Designing a helical minibinder for a YlxP-like protein

A glutamate sits on a strand among small and greasy side chains, offering a hydrogen bond on an otherwise largely nonpolar patch. The site belongs to the target, a YlxP-like protein from Euzebya, and also takes in an arginine-bearing helix. The binder has 66 residues, forming two helices joined by an acidic loop.

Target sequence: MLAVLVEIDLHIPAARSLKDKRGVIRRLQSRLRDDLRVSVAEIGHQDLWQRCTLGVAIACGNETVGRGVVQDVERIIARAVEVELLDIHVDVVATEEHGFSGSFDPVGDPS

Starting binder: QEEEEEKEEILRFLFGFLRFLMLFLDYIQQEIEDDDDDEEEAEEEAKGGWRLIKFVAKFIKKIMSQ

Backbone model:
Amino acid sequence: MLAVLVEIDLHIPAARSLKDKRGVIRRLQSRLRDDLRVSVAEIGHQDLWQRCTLGVAIACGNETVGRGVVQDVERIIARAVEVELLDIHVDVVATEEHGFSGSFDPVGDPS
Amino acid sequence: QEEEEEKEEILRFLFGFLRFLMLFLDYIQQEIEDDDDDEEEAEEEAKGGWRLIKFVAKFIKKIMSQ
């Protein structure tokens, strides 16, 4: 079981009001939610017309799926001509089933 | 052993709680799209929800790393 947390820092160069920004960001959030089945929220820069930080949360069964969804998030952002990607941070949380902590001695030392 | 069973139970609970928080976050944001006047209130709630999600995720990572 994986949880993938993405923080996306955006610039909205043409926004001329908080209402303008809200319209742009709502469309982007809807696109992400509808296309990818992810949870999306605005988590920062609420007071700035031209800045926004989005939080995206993804629950998936394996790392390959999680990586694919992150790539799709990036693709959707890149296609959104109204925004400019400033930074993206990805944090992944996985259960022991993936063995991220490494060695529980999978091969077993004979003694 | 007992310690591994406790760890597994804790992790299952925390992942379930994390998934619940993710669904709750989505619910809040969907209501914003329905009404333009609720922007500020929903944004504060979403910010708090995201912080809790990150806290829970950090806690899961700490447990997994021992």
């Amino acid at each position: 079981m994986l949880a993938v947390l993405v923080e996306i820092d955006l610039h909205i160069p043409a926004a001329r009001s908080l209402k303008d920004k809200r319209g742009v960001i709502r469309r982007l959030q809807s696109r992400l939610r509808d296309d990818l089945r992810v949870s999306v929220a605005e988590i920062g820069h609420q007071d700035l017309w031209q800045r926004c930080t989005l939080g995206v949360a993804i629950a998936c069964g394996n790392e390959t799926v999680g990586r694919g969804v992150v790539q799709d998030v990036e693709r959707i952002i890149a296609r959104a001509v109204e925004v400019e990607l400033l930074d993206i941070h990805v944090d992944v949380v996985a259960t022991e089933e993936h063995g991220f902590s490494g060695s529980f001695d999978p091969v077993g030392d004979p003694s | 052993q007992e310690e591994e069973e406790e760890k597994e139970e804790i992790l299952r609970f925390l992942f379930g709680f994390l998934r619940f928080l993710m669904l709750f976050l989505d619910y809040i944001q969907q209501e914003i799209e329905d009404d333009d006047d609720d922007e500020e209130e929903a944004e504060e709630e979403a910010k708090g929800g995201w912080r809790l999600i990150k806290f829970v995720a950090k806690f899961i990572k700490k447990i997994m790393s021992q």

Every structure here, and every verdict on whether binding rises, falls or holds, comes from computation rather than measurement. All mutations are in the binder, and each mutant is built on and compared with the running best, initially the starting design.

What follows from K to R at position 7, in the first helix, with M to N at position 64, in the second? Computed binding stays about level, and neither mutation is kept. Position 7 has no steady target contact either way. M64 lies against target A94, T95 and E96, whereas asparagine hydrogen-bonds to the backbone of A94, perhaps an even trade.

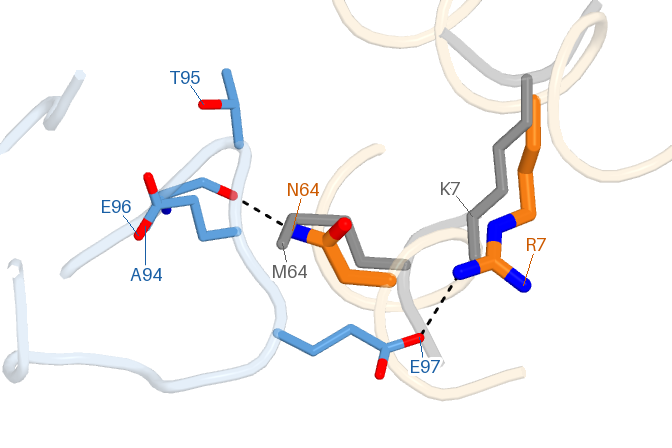
M to N at position 64 and K to R at position 7, with target A94 through E97 in blue, old side chains in gray and new ones in orange. Here and below, any dashes link polar atoms that lie close in one sampled model; the text counts only contacts that most of the models share.

How does the binder fare with E to L at position 33 and D to P at loop position 36? The prediction hardly moves, so the starting design stays. Leucine rests on target R26 as glutamate did, and proline gives up only a glancing touch on target R22.

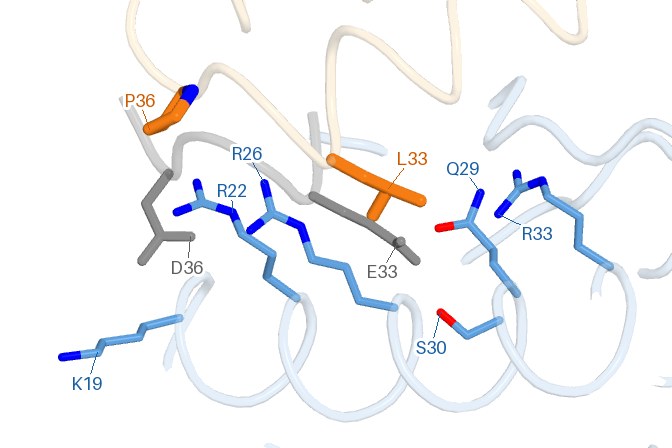
E to L at position 33 and D to P at position 36, with target R22, R26 and R33.

What about Q to A at position 29, in the first helix, with E to H at loop position 39? This mutant comes out ahead in the prediction and becomes the running best. Alanine keeps the contact with target A41 but loses the hydrogen bond to the target's own Q29, while histidine gives up a salt bridge to target R22. These losses do not explain the gain, though they suggest neither polar link is essential.

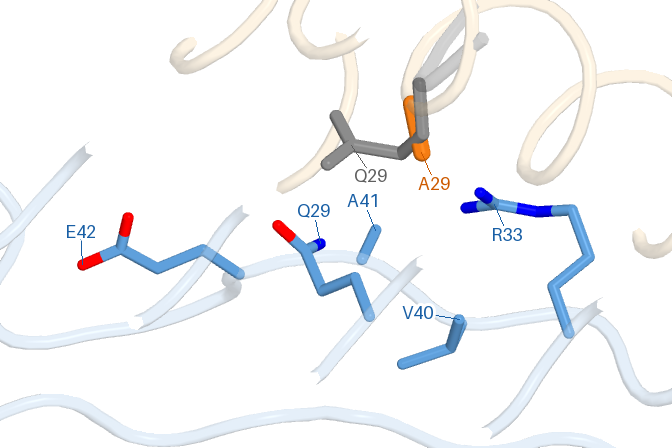
Q to A at position 29, with target Q29, R33 and A41.

Does R to L at position 19, in the first helix, make a difference? Predicted binding is essentially unchanged, and arginine stays. Leucine only grazes target A59, which arginine leans on. Binder M22 picks up target I58 and A59, possibly making up the difference.

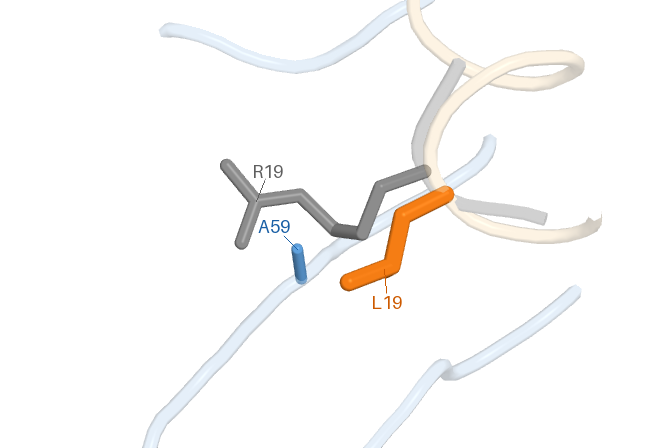
R to L at position 19, with target A59.

What happens when the first helix takes F to L at position 15, D to A at position 26 and Q to E at position 30? Computed binding goes down, and the mutant is dropped. Leucine holds target M1 and T95 but loses the ring's contacts with L2 and A3. Alanine cannot form the salt bridge to target R33, and the new glutamate only brushes that arginine. Lost packing and lost charge pairing could both contribute.

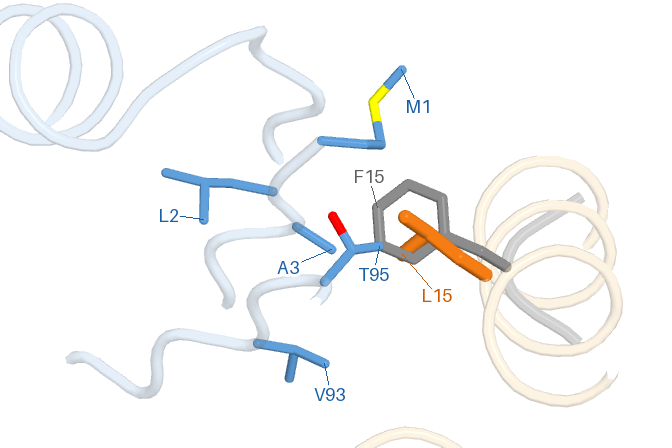
F to L at position 15, with target M1, L2, A3 and T95.

How do I to K at position 32, A to V at position 46 and K to H at position 47 work together? The prediction is about even, and none is retained. Lysine loses a faint contact with target R26, and valine only skims target A41, E42 and I43. In the second helix, histidine adds hydrogen bonds to target Q46 and the backbone of I43. Such bonds may merely replace bonds to water.

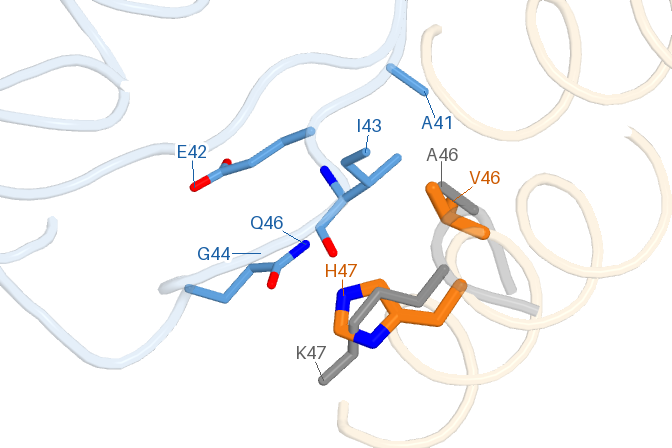
K to H at position 47 and A to V at position 46, with target A41, I43 and Q46.

What is the effect of W to L at position 50, in the second helix? The mutant is predicted to bind far worse, with no reliable placement on the target, and is discarded. Tryptophan spreads across target L5, V6, E7, I43, G55 and V56 and hydrogen-bonds to E7, the strand glutamate. Leucine has neither the breadth nor a hydrogen-bond donor in its side chain, so this lone mutation probably removes an anchor.

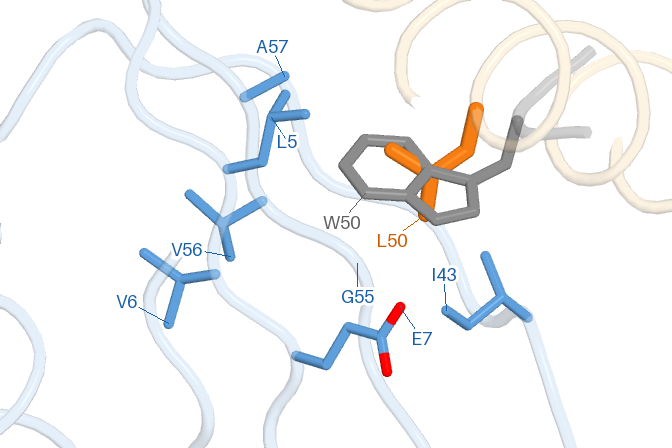
W to L at position 50, with target L5, E7, I43 and G55.

Where does F to L at position 15 lead when paired with K to D at position 61? Computed binding falls steeply, no trustworthy complex emerges, and the pair is rejected. In the second helix, K61 forms a salt bridge with target D91, which aspartate would be expected to repel. The ring at position 15 is also gone, so the blame cannot be divided.

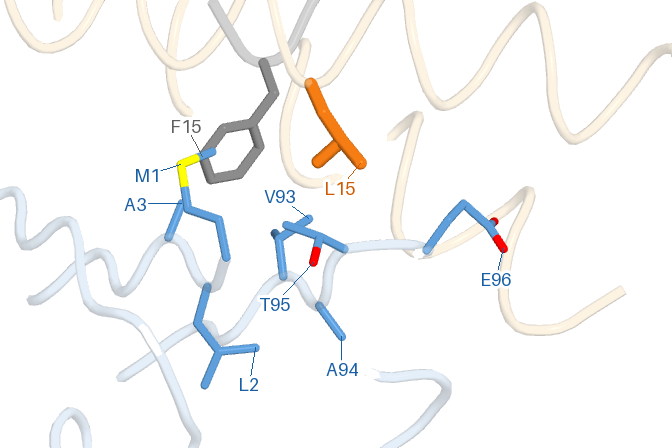
F to L at position 15, with target M1, L2, A3 and T95.

How does A to E at position 57, in the second helix, turn out? It is computed to be unfavorable, so alanine stays. Alanine lightly touches target L5 and V93. Glutamate presses on both and comes close to target D91. Placing a charge against greasy residues and beside another acid likely costs more than the added contact repays.

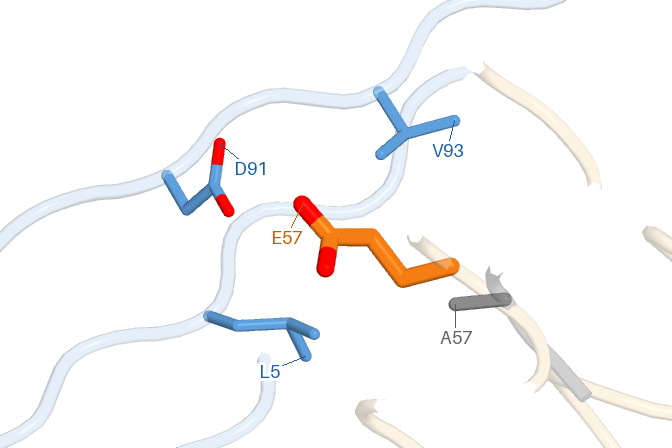
A to E at position 57, with target L5, D91 and V93.

What comes of F to L at position 15, D to A at position 26 and E to Y at position 33? The mutant comes out far behind in the prediction, without a dependable binding mode, and is set aside. Binder D26 and E33 both pair with target R33 in the running best, and E33 also hydrogen-bonds to target S30. Removing both acids along with the ring at position 15 may weaken both ends of the helix's contact surface.

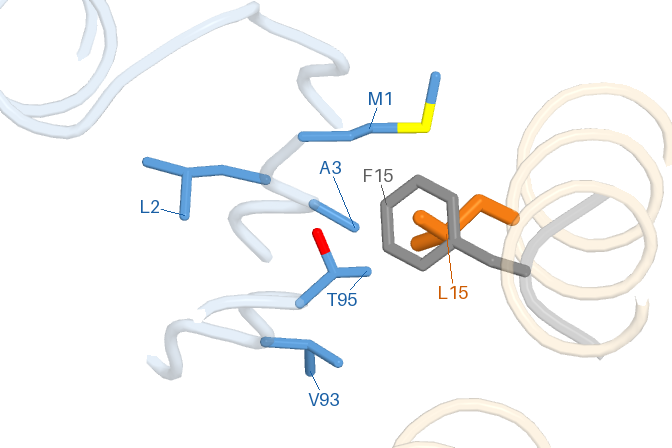
F to L at position 15, with target M1, A3, V93 and T95.

And F to M at position 15 with I to L at position 53? Computed binding holds roughly steady, leaving the running best in place. Methionine, long and flexible, preserves the contacts with target M1, L2 and T95, though not A3. Leucine covers target L5 as isoleucine does. Binder D26 swaps its salt bridge with target R33 for a hydrogen bond to target S39.

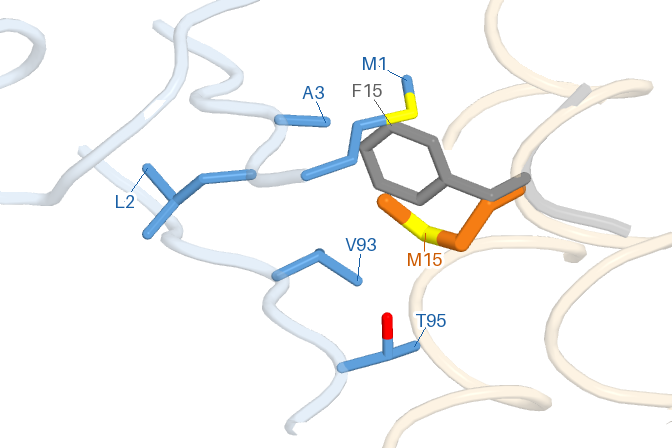
F to M at position 15, with target M1, L2, A3 and T95.

What results from M to E at position 22 with K to L at position 47? This mutant is predicted to bind worse and goes no further. Glutamate keeps the backbone hydrogen bond to target S39 and the contact with target A57, but loses target A3. Leucine sits on target I43 just as lysine did. A charge on the nonpolar strand surface is the likelier cause, although the mutations are not tested separately.

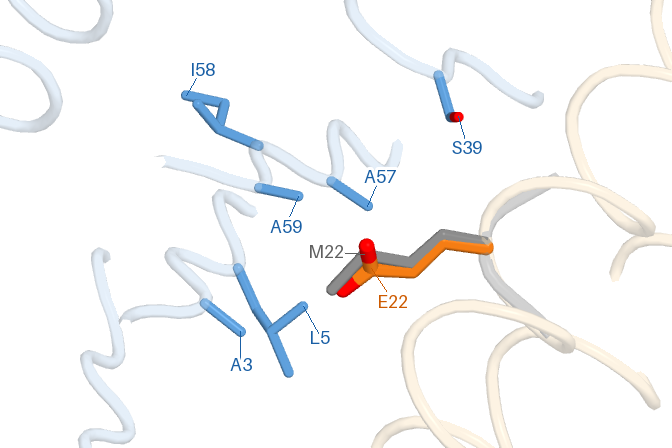
M to E at position 22, with target A3, S39 and A57.

What do F to Y at position 15, L to M at position 25 and K to N at position 61 do? Together they are computed to be strongly unfavorable, yield no convincing complex and are abandoned. Tyrosine adds a hydroxyl to the ring beside target M1 and A3, and methionine replaces the leucine on target A41. Neutral asparagine cannot keep the salt bridge to target D91. Any of these could matter.

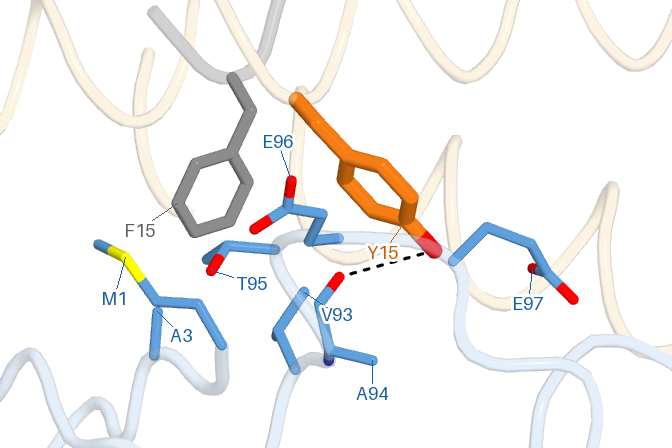
F to Y at position 15, with target M1, A3 and T95.

How does L to Y at position 25, in the first helix, compare? Computed binding goes up, making this the running best. Leucine rests only on target A41. Tyrosine extends across target S39, A41, I43, G55 and A57 and hydrogen-bonds to the backbones of A41 and G55. Small target residues apparently leave room for a ring and expose backbone for polar contact. The gain comes even though binder F15 loses target M1, L2 and A3.

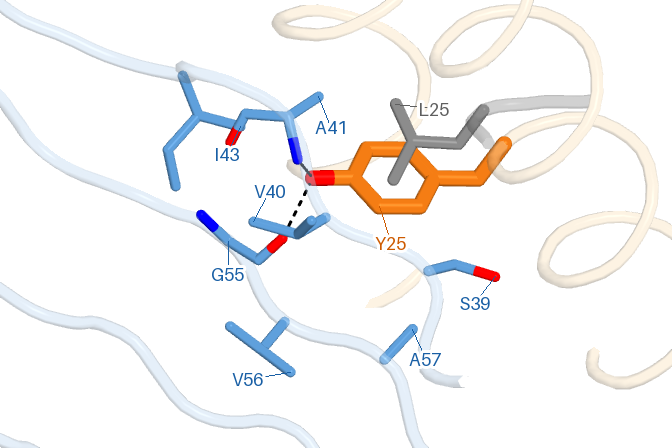
L to Y at position 25, with target S39, A41, I43, G55 and A57.

What about L to S at position 18, W to F at position 50 and M to T at position 64? The mutant is predicted to bind much worse, finds no credible placement and is not kept. L18 only brushes target A3 and V93, as M64 does target A94 and F100. Phenylalanine is smaller than tryptophan and cannot hydrogen-bond to target E7. The earlier leucine result makes position 50 the main suspect, without clearing the others.

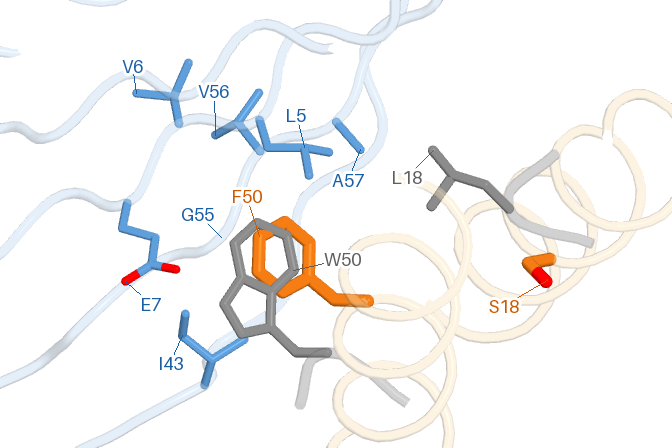
W to F at position 50 and L to S at position 18, with target L5, E7 and I43.

Does I to M at position 60, in the second helix, shift the result? The two designs roughly tie in the prediction, and isoleucine remains. Both side chains lie on target V93, which seems to accept either nonpolar shape.

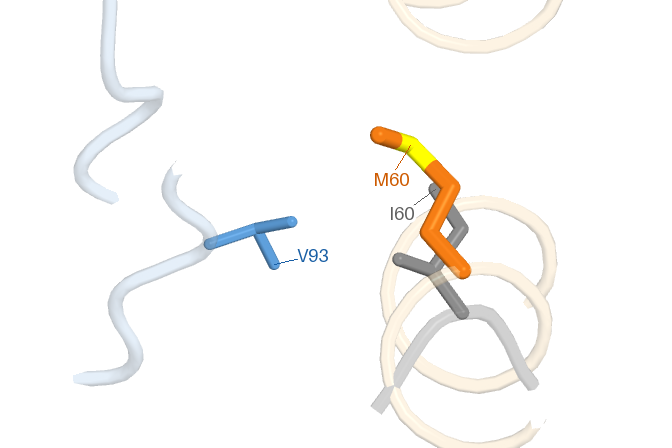
I to M at position 60, with target V93.

What if the second helix takes E to D at position 43, I to A at position 60 and K to R at position 61? The mutant comes out behind in the prediction and is dropped. Aspartate settles against target Q46, which glutamate only grazed. Arginine preserves the salt bridge to target D91, but neither it nor alanine keeps the packing on target V93. Uncovering that valine is a plausible cause.

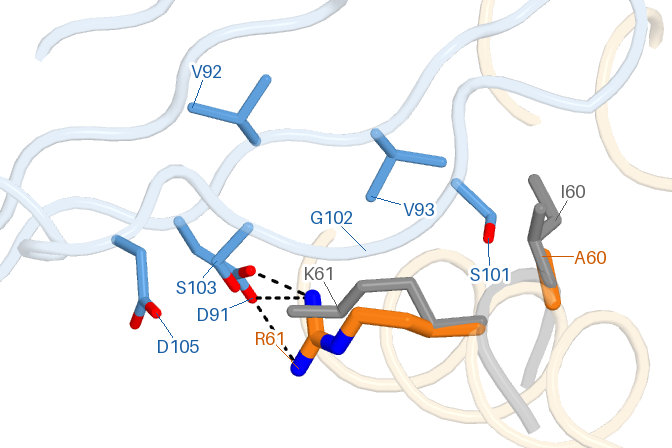
K to R at position 61 and I to A at position 60, with target D91 and V93.

What is the outcome of M to L at position 22, E to L at position 33 and A to L at position 46? Computed binding goes up sharply, and all three enter the running best. L22 only lightly touches target A3, L5, A57 and T95, where methionine packed on A3, A57 and A59. L33 trades the salt bridge to target R33 for packing on target Q29 and R33, plus a backbone hydrogen bond to target R26. L46 sits on target A41, which alanine hardly reached.

Elsewhere, binder R12 gains a salt bridge to target E97 and binder F15 reaches target E96 and E97, while binder Y25 loses its bond to the A41 backbone. The binder may have settled into a better overall fit. No single leucine earns the credit, and the one at position 33 appeared earlier in a mutant with no predicted gain.

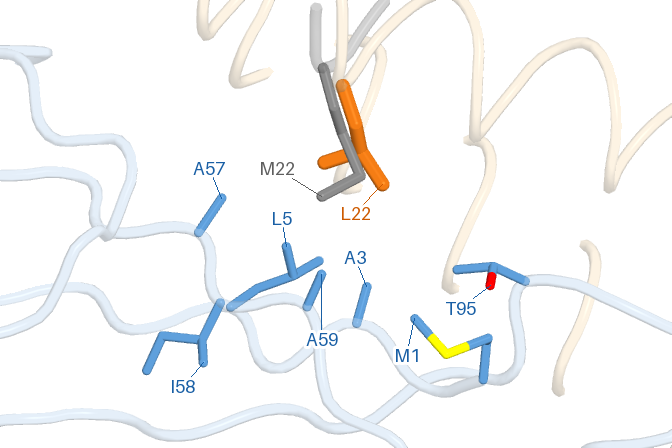
M to L at position 22, with target A3, L5, A57 and T95.

How does the binder respond to R to E at position 12, F to L at position 15 and D to G at position 26? It comes out far behind in the prediction, with no reliable bound arrangement, and the mutations are rejected. Glutamate would put a like charge where R12 pairs with target E97, and leucine shrinks the side chain lying along target A94 through E97. Glycine removes the hydrogen bond to target S39 and may loosen the helix.

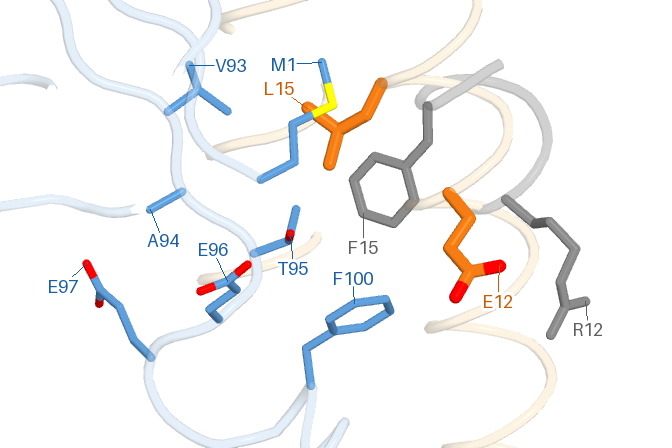
F to L at position 15 and R to E at position 12, with target A94 through E97.

The best design overall carries L22, Y25, A29, L33, H39 and L46. It is predicted to bind far better than the start, with a confidently modelled interface.

Its sequence is: QEEEEEKEEILRFLFGFLRFLLLFYDYIAQEILDDDDDHEEAEEELKGGWRLIKFVAKFIKKIMSQ

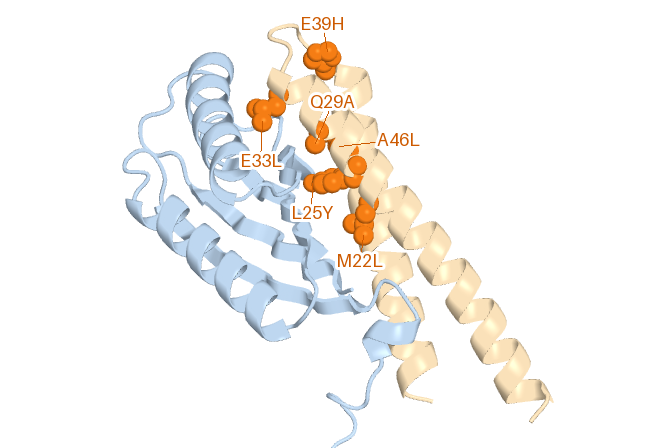
The whole final complex, with the target in pale blue, the binder in pale orange and side chains that differ from the start as orange spheres.

Against this target, the predictions favor two broad aromatic side chains on the strands, each also making a hydrogen bond. Tryptophan at binder position 50 covers target L5 and I43 and bonds to E7, while tyrosine at position 25 covers target A41 and bonds to the G55 backbone. Single mutations support both. Around them, the models favor nonpolar residues: leucines at positions 22, 33 and 46 as a set, isoleucine or leucine at 53, alanine at 57, and isoleucine or methionine at 60.

The evidence at the edges comes from combined mutations and is less certain. It favors positive charges at binder positions 12 and 61, facing target E97 and D91, and aspartate at 26 near target S39. Position 15 seems to suit phenylalanine or methionine, since every mutant with leucine or tyrosine there falls behind in the prediction. The predictions argue against shrinking position 50, uncovering target V93, or placing acids on the nonpolar strand surface or beside target D91.